# Substitutions in a minibinder against a Leminorella CdiI protein

The target is a CdiI immunity protein domain-containing protein from Leminorella, and the starting design is a helical minibinder of 71 residues. All structures here are predicted, and every outcome is computed from them rather than measured.

Target sequence: MNTAIRSLTEIESQLTTPTFFDFLQHIDLYSALDARDEADFDERWMAEFDRLSQETFSEEVNRLIDRLRELAFKGAYRVIQDADAAARVSDDVELIAKSLALGEEESWPTAFLWASYRRGELPH

Starting design: MSIVEEIKEIAEEVIEKLEKKGPKNRKDRRKFRRLKRFIEYLIRIISSGDDDEEFLKQYSEYLKYLKEKLR

Backbone model:
């Protein structure tokens, strides 16, 4: 198992934890989502998306990334019953997964986005 | 027509409306990019998976809502 697959499998384990997204029901969700729409956060997010979109991953890694996105969407949706919010969580997980697949442990998706989720916070 | 094909059809209509309508300002442009990205992801995963019927219904309801908002 290569390093990328190992890193993504660890994320999968955390995302399948039944209570991982429970924090979403205890935050001011729409205030946090509004903050994410401000230029500070949105421009950085789009820059990381554009950067990571230039990378090529193996078929196996891409399938795992798609699975992680699905787990994140369904997990978040189960808690908050809001497809738009769940889609934004799923989009974050894609960036996190791509960054970790590249071995980037100090990148913005890893050090900020993923770290926020692990603390039970929606990154904003 | 299957539920998957129906969802894809609605998704493509929403993307077309986003492109045709165009954003009014910078905030609207960022919202359109985010929505388009999510819809493209949705088309990809429903084409490959045997998703739970309940989640496919949720996707369909969200896309129909977006289609109405973009009239």
């Amino acid at each position: 198992m290569n390093t990328a697959i190992r890193s993504l499998t660890e994320i999968e384990s955390q995302l399948t934890t039944p209570t991982f997204f429970d924090f979403l029901q205890h935050i001011d969700l729409y205030s946090a989502l509004d903050a994410r729409d401000e230029a500070d956060f949105d421009e950085r997010w789009m820059a990381e998306f554009d950067r990571l979109s230039q990378e090529t991953f193996s078929e196996e890694v891409n399938r795992l990334i798609d699975r992680l996105r699905e787990l994140a969407f369904k997990g978040a949706y189960r808690v908050i019953q809001d497809a738009d919010a769940a889609a934004r969580v799923s989009d974050d997980v894609e960036l996190i997964a791509k960054s970790l697949a590249l071995g980037e442990e100090e990148s913005w998706p890893t050090a900020f986005l993923w770290a926020s989720y692990r603390r039970g916070e929606l990154p904003h | 027509m299957s539920i998957v094909e129906e969802i894809k059809e609605i998704a493509e209509e929403v993307i077309e409306k986003l492109e045709k309508k165009g954003p009014k300002n910078r905030k609207d442009r960022r919202k359109f990019r985010r929505l388009k990205r999510f819809i493209e992801y949705l088309i990809r995963i429903i084409s490959s998976g045997d998703d739970d019927e309940e989640f496919l219904k949720q996707y369909s309801e969200y896309l129909k809502y977006l289609k109405e908002k973009l009239r």

The binder meets the target with its second and third helices. Along helix 2, R26, R30, R33 and R44 form salt bridges with target E43, D42, D50 and D66, respectively. Binder R37 pairs with target D91 and E94, F38 rests against target F73 and A87, and Y41 lies on target R69.

In the following loop, binder D51 pairs with target K74. On helix 3, F55, Q58 and Y59 cover the patch formed by target F73, K74 and Y77, while Y62 hydrogen-bonds to target D84. Each mutant is built from the best design so far and compared with it.

## 1. R37M + Q58W

R37M + Q58W leaves predicted binding about the same. Methionine on helix 2 gives up the salt bridges to target D91 and E94, but escapes the like charge of target R69 and lies against W45 and F49. Tryptophan on helix 3 touches target Y77, as glutamine does. Gains and losses may cancel, and the starting design stays.

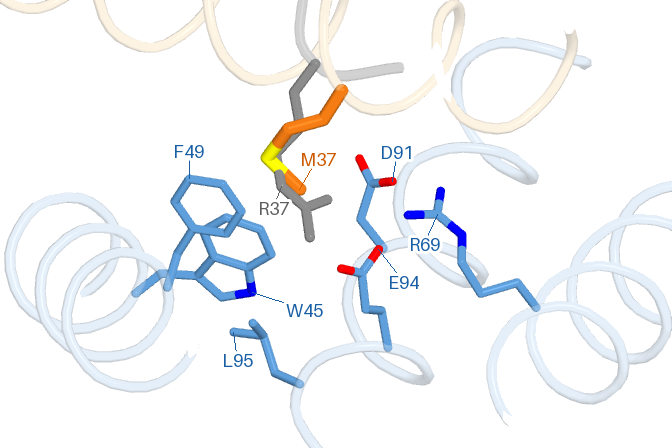
R37M near target W45, F49, R69, D91 and E94, with the old side chain gray, the new one orange and target residues blue. Only one of the repeated predictions is pictured each time, with dashes for its possible hydrogen bonds; only those that persist from model to model count as bonds in the text.

## 2. R37E + R44E

R37E + R44E is predicted to bind more weakly. The mutant cannot be placed reliably, so its contacts are unknown. Both helix 2 arginines pair with acids, and glutamates facing target D66, D91 and E94 would plausibly turn attraction into repulsion.

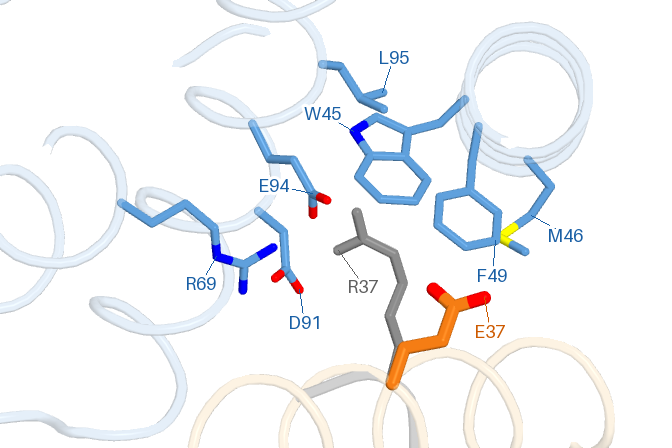
R37E laid onto the earlier design's pose, near target F49, R69, D91 and E94.

## 3. R30H + R34N

The calculation disfavors R30H + R34N, and no dependable binding arrangement emerges. On helix 2, losing the R30 salt bridge to target D42 may outweigh any relief from removing R34 beside target R88, though the two effects are not separated.

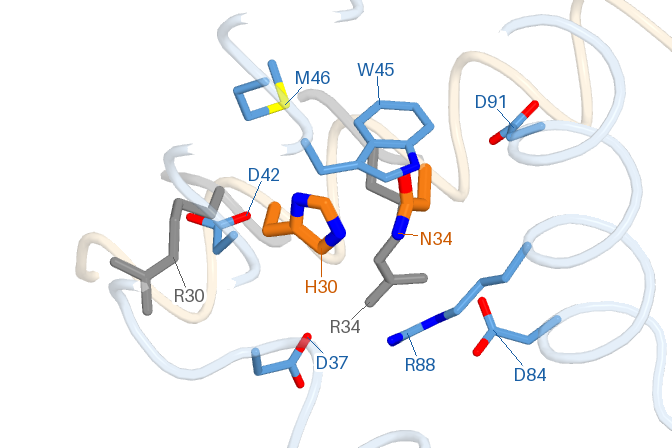
R30H + R34N with target D42, W45, M46 and R88.

## 4. K27Y

K27Y comes out behind in the prediction. The original lysine on helix 2 only grazes target D37, and the mutant's placement is uncertain. Losing a positive charge near an acidic surface may matter, but so faint a contact explains little.

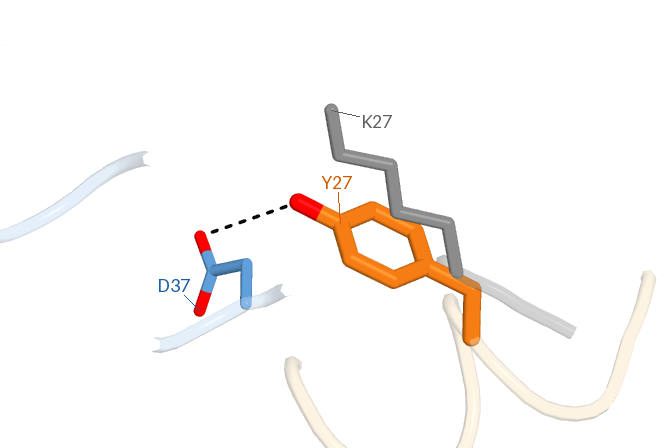
K27Y beside target D37.

## 5. D52W + Y59W

D52W + Y59W is computed to be unfavorable. Beforehand, binder loop residue D52 brushes target K74, and Y59 on helix 3 leans on target F73. With both tryptophans present the complex is too uncertain to interpret, and neither can be singled out.

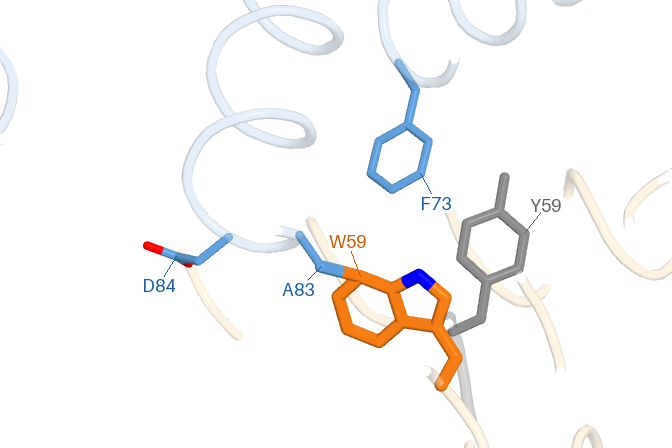
Y59W near target F73, A83 and D84.

## 6. R37N

R37N is predicted to bind much more tightly. Asparagine keeps the helix 2 contact with target F49 and trades the salt bridges for a hydrogen bond to target E94. Binder positions 37 and 44 no longer hold positive charge close to target R69. Binder Y41 also gains contact with target D66 and E70, and I45 with target E70.

A short, neutral side chain probably lets the helix settle better while still giving E94 a polar partner, which methionine does not. R37N is carried forward.

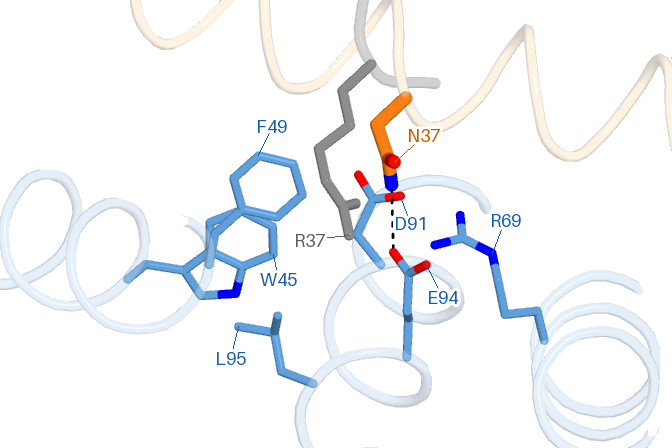
R37N among target F49, R69, D91 and E94.

## 7. Y65F

Y65F makes no appreciable difference in the prediction. Neither ring at this helix 3 position has a lasting contact with the target, so the hydroxyl seems to contribute little to the interface. Y65 stays.

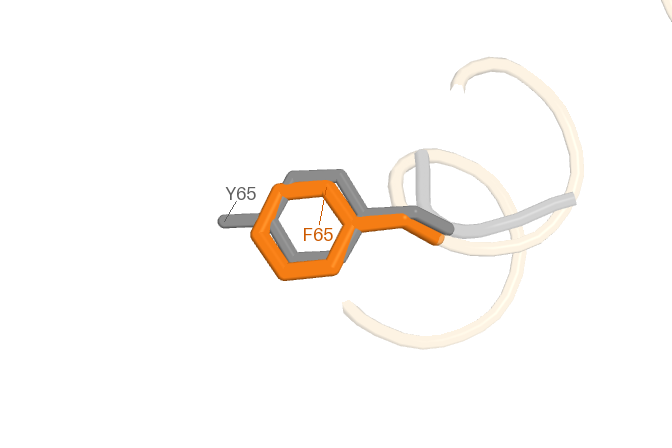
Y65F, with no target residue close enough to be drawn.

## 8. R33V + Y41R

With R33V + Y41R, the modelled interface deteriorates sharply. Valine touches target M46 and F49 but forfeits the salt bridge to D50. Further along helix 2, arginine loses the tyrosine's contact with target E70. It pairs with target D66 and E94, yet also approaches the positive R69 and K98. The new salt bridges apparently fail to cover these costs, though either substitution could dominate.

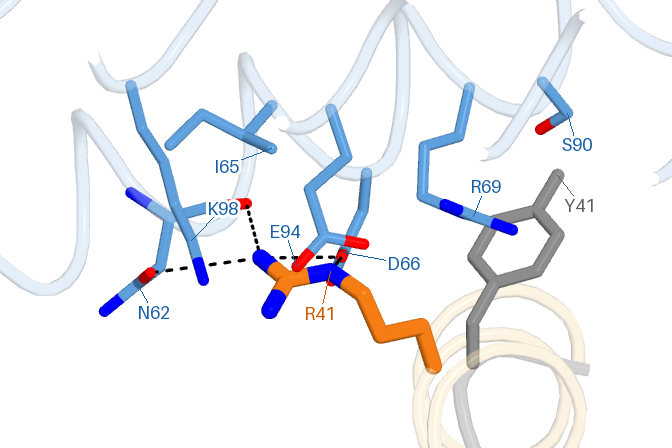
Y41R among target D66, R69, E94 and K98.

## 9. Y41F + I45L

Y41F + I45L comes out ahead in the prediction. Phenylalanine still lies across target D66, R69 and E70, without the tyrosine's hydrogen bond to the E70 backbone. Leucine, a turn further along helix 2, keeps contact with target E70, while binder R44 moves back near target R69. A better nonpolar fit is possible, but the contacts do not show the source of the gain. Both substitutions are kept.

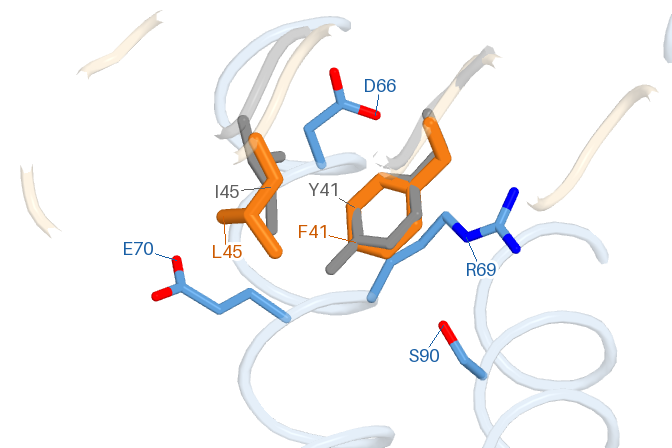
Y41F + I45L against target D66, R69 and E70.

## 10. Y59W

Y59W is computed to be about neutral and is not adopted. The larger ring keeps the contact with target F73 and extends to K74. This tolerance casts suspicion on D52W in mutant 5, although the surrounding design has since changed.

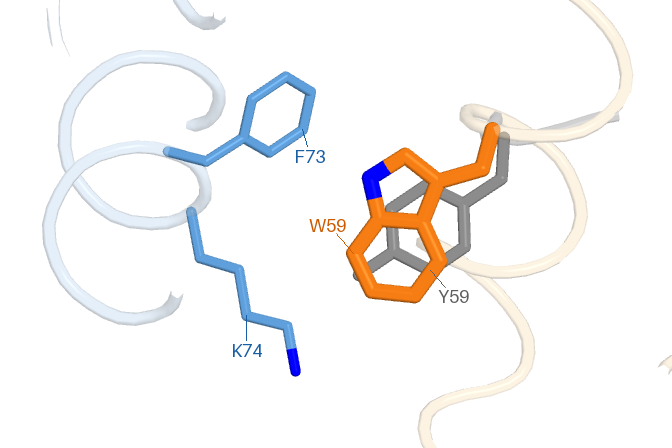
Y59W beside target F73 and K74.

## 11. K27R + F41D

K27R + F41D is strongly disfavored by the calculation, which finds no trustworthy placement for it. In the best design so far, K27 touches target D37, and F41 covers target D66, R69 and E70. Aspartate is the likelier cause, since it removes the ring and would put negative charge between two target acids.

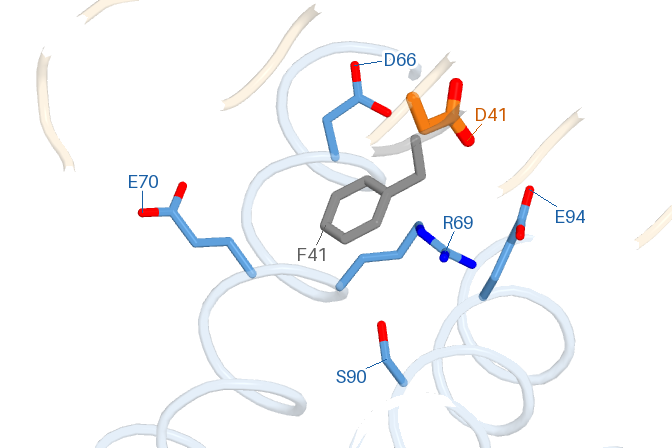
F41D near target D66, R69, E70 and E94.

## 12. K27R

K27R alone comes out level in the prediction. Where lysine rests on target D37, arginine only skims D37 and D42, with the charge preserved. This points to F41D as the source of the preceding loss. K27 is retained.

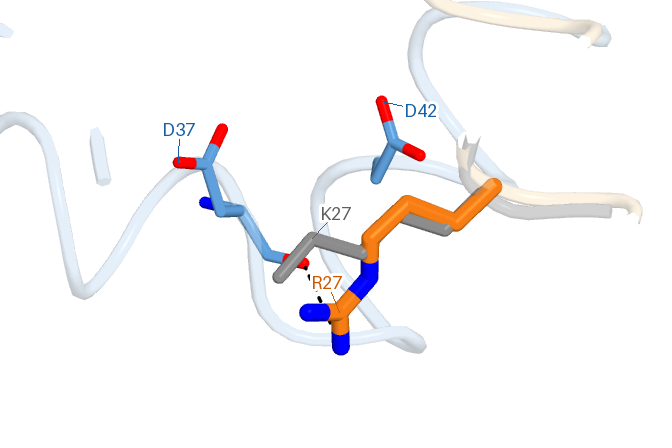
K27R near target D37 and D42.

## 13. Q58N + Y62A

Q58N + Y62A is predicted to bind far more weakly. Asparagine still touches target Y77 but loses the hydrogen bond to it. Alanine cannot reproduce the tyrosine's coverage of target A83 and D84 or its hydrogen bond to D84, and binder F55 loses target Y77 and R78.

New links from binder Y59 to target K74 and from binder K69 to target D84 do not compensate. Shortening both side chains seems to unsettle helix 3.

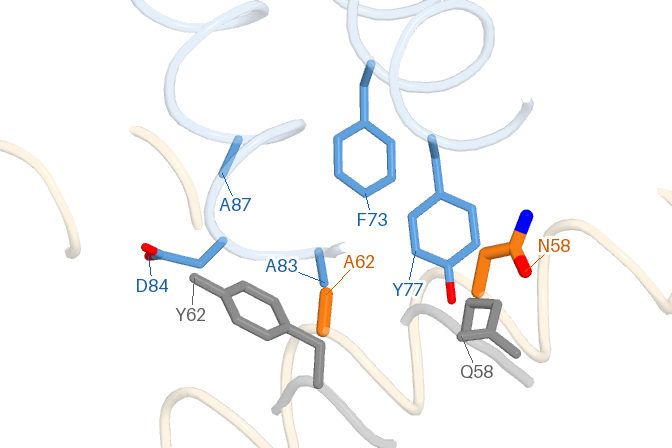
Q58N + Y62A with target F73, Y77, A83 and D84.

## 14. R30K

The modelled interface deteriorates with R30K. Arginine lies on target D42 and M46 and forms salt bridges with D42 and E43, whereas lysine keeps only M46. Binder R34 gains a salt bridge to target D91, which is not enough. The reach and broad guanidinium group of arginine appear to matter beyond charge alone.

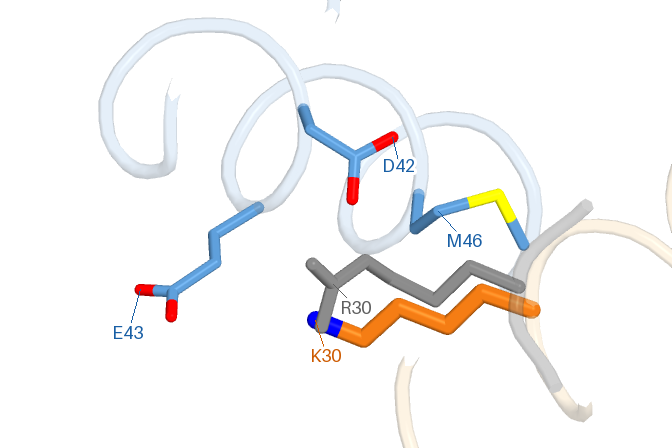
R30K beside target D42, E43 and M46.

## 15. K27R + Y59F

K27R + Y59F falls behind in the prediction. Arginine now forms a salt bridge with target D37, and phenylalanine keeps the contact with target F73, so the contacts offer no clear explanation. Since K27R alone changes little, Y59F is the more likely cause.

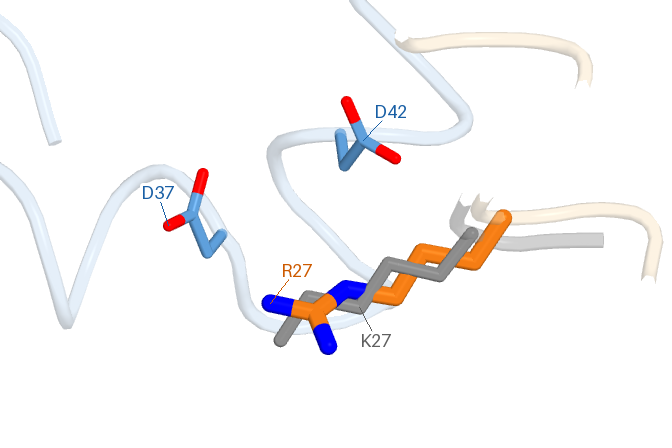
K27R with target D37 and D42.

## 16. F38L + R44T

F38L + R44T is computed to be highly unfavorable. Leucine retains target A87 but no longer reaches F73, and threonine gives up the salt bridge to target D66 without finding another partner. Binder R34 also loses contact with target R88, while Y62 gains target A87. Helix 2 thus loses both an aromatic contact and a charge pair, and either could account for the drop.

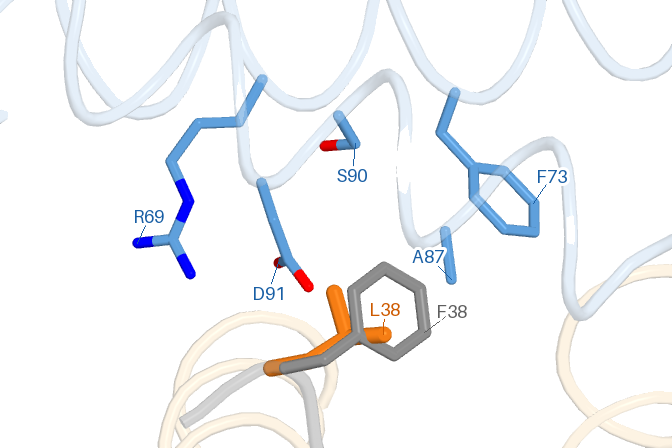
F38L near target R69, F73 and A87.

## 17. Y62D

Y62D comes out far behind in the prediction. Aspartate touches target A83 but loses the contact and hydrogen bond with D84, and binder F55 slips off target R78. Removing the ring and placing an acid near target D84 probably both hurt. The result also suggests that Y62A contributes to the loss in mutant 13.

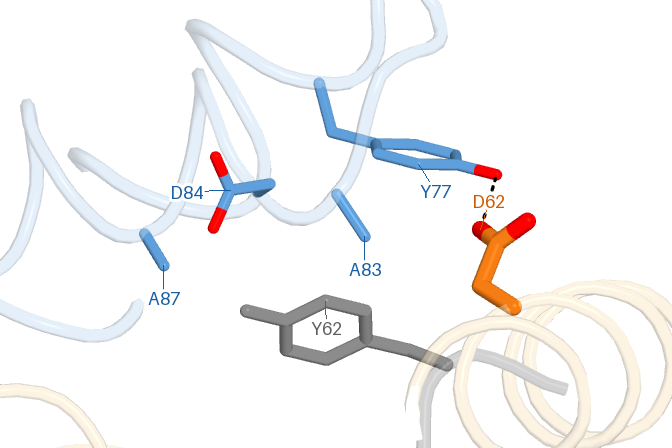
Y62D beside target Y77, A83, D84 and A87.

## 18. Y59F

Y59F alone is predicted to bind more weakly, in line with mutant 15. The ring still meets target F73, but binder F55 loses target R78. Because tryptophan is tolerated here, a larger ring system or a polar group may help position helix 3, although the direct contacts do not establish this.

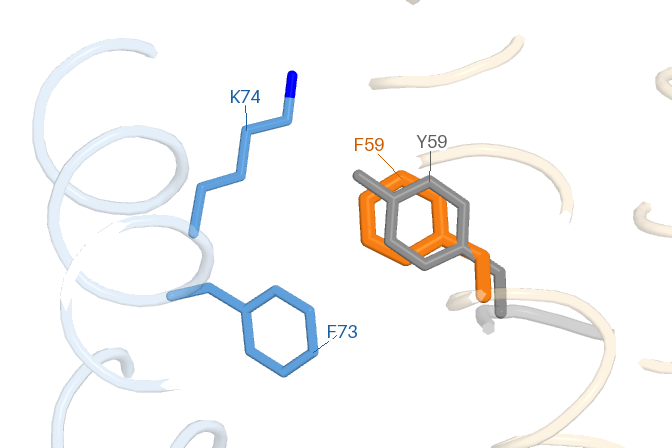
Y59F next to target F73 and K74.

## 19. G22I + Q58I

The modelled interface improves with G22I + Q58I. Isoleucine at binder position 58 gives up the hydrogen bond to target Y77 but lies against both F73 and Y77, and binder R34 gains contact with target M46. A nonpolar side chain plausibly suits these two aromatic rings. Loop position 22 has no persistent target contact before or after, but an indirect effect cannot be excluded. Both substitutions are carried forward.

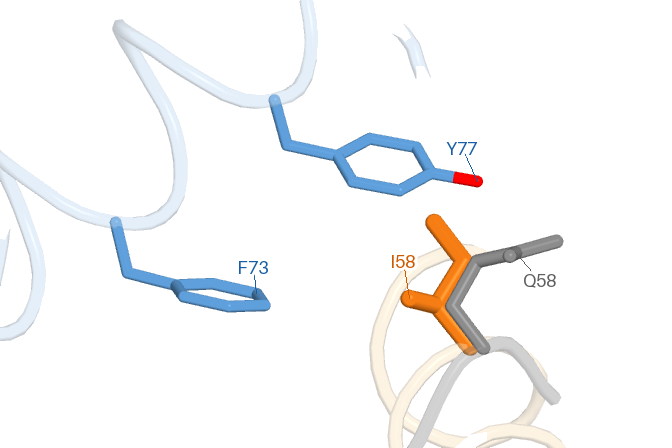
Q58I against target F73 and Y77.

## The final design and what the target favors

The best design overall carries G22I + R37N + Y41F + I45L + Q58I. It is predicted to bind much more tightly than the starting design, and its interface is modelled with confidence.

Final design: MSIVEEIKEIAEEVIEKLEKKIPKNRKDRRKFRRLKNFIEFLIRLISSGDDDEEFLKIYSEYLKYLKEKLR

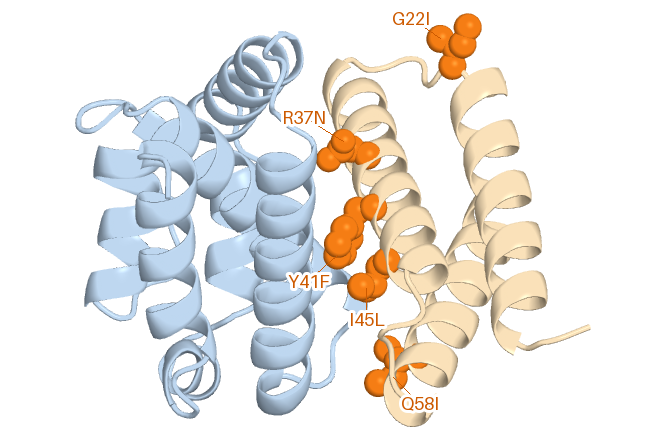
The whole final complex, with the target pale blue, the binder pale orange and side chains that differ from the start as orange spheres.

On binder helix 2, the predictions favor arginines facing the target's acids: R30 at D42, R33 at D50 and R44 at D66. Only R30 is tested alone, and even lysine falls short there. At binder position 37, where target R69 sits near D91 and E94, they favor a short, neutral hydrogen-bonding residue, asparagine. Further along, the favored design sets F38 against target F73 and A87, F41 across target D66, R69 and E70, and L45 on target E70.

On helix 3, the predictions favor aromatic and nonpolar coverage of target F73 and Y77, supplied by binder F55 and I58, with tyrosine or tryptophan at 59. They also favor tyrosine at binder position 62, which both covers target A83 and hydrogen-bonds to D84. Binder positions 27 and 65 tolerate conservative changes.

The calculations argue against acids at binder positions 41 and 62 or at 37 and 44 together, and against tyrosine at 27 or phenylalanine at 59. Every mutant that removes the ring at binder position 38, 41 or 62 is predicted to bind far more weakly, even when it gains salt bridges.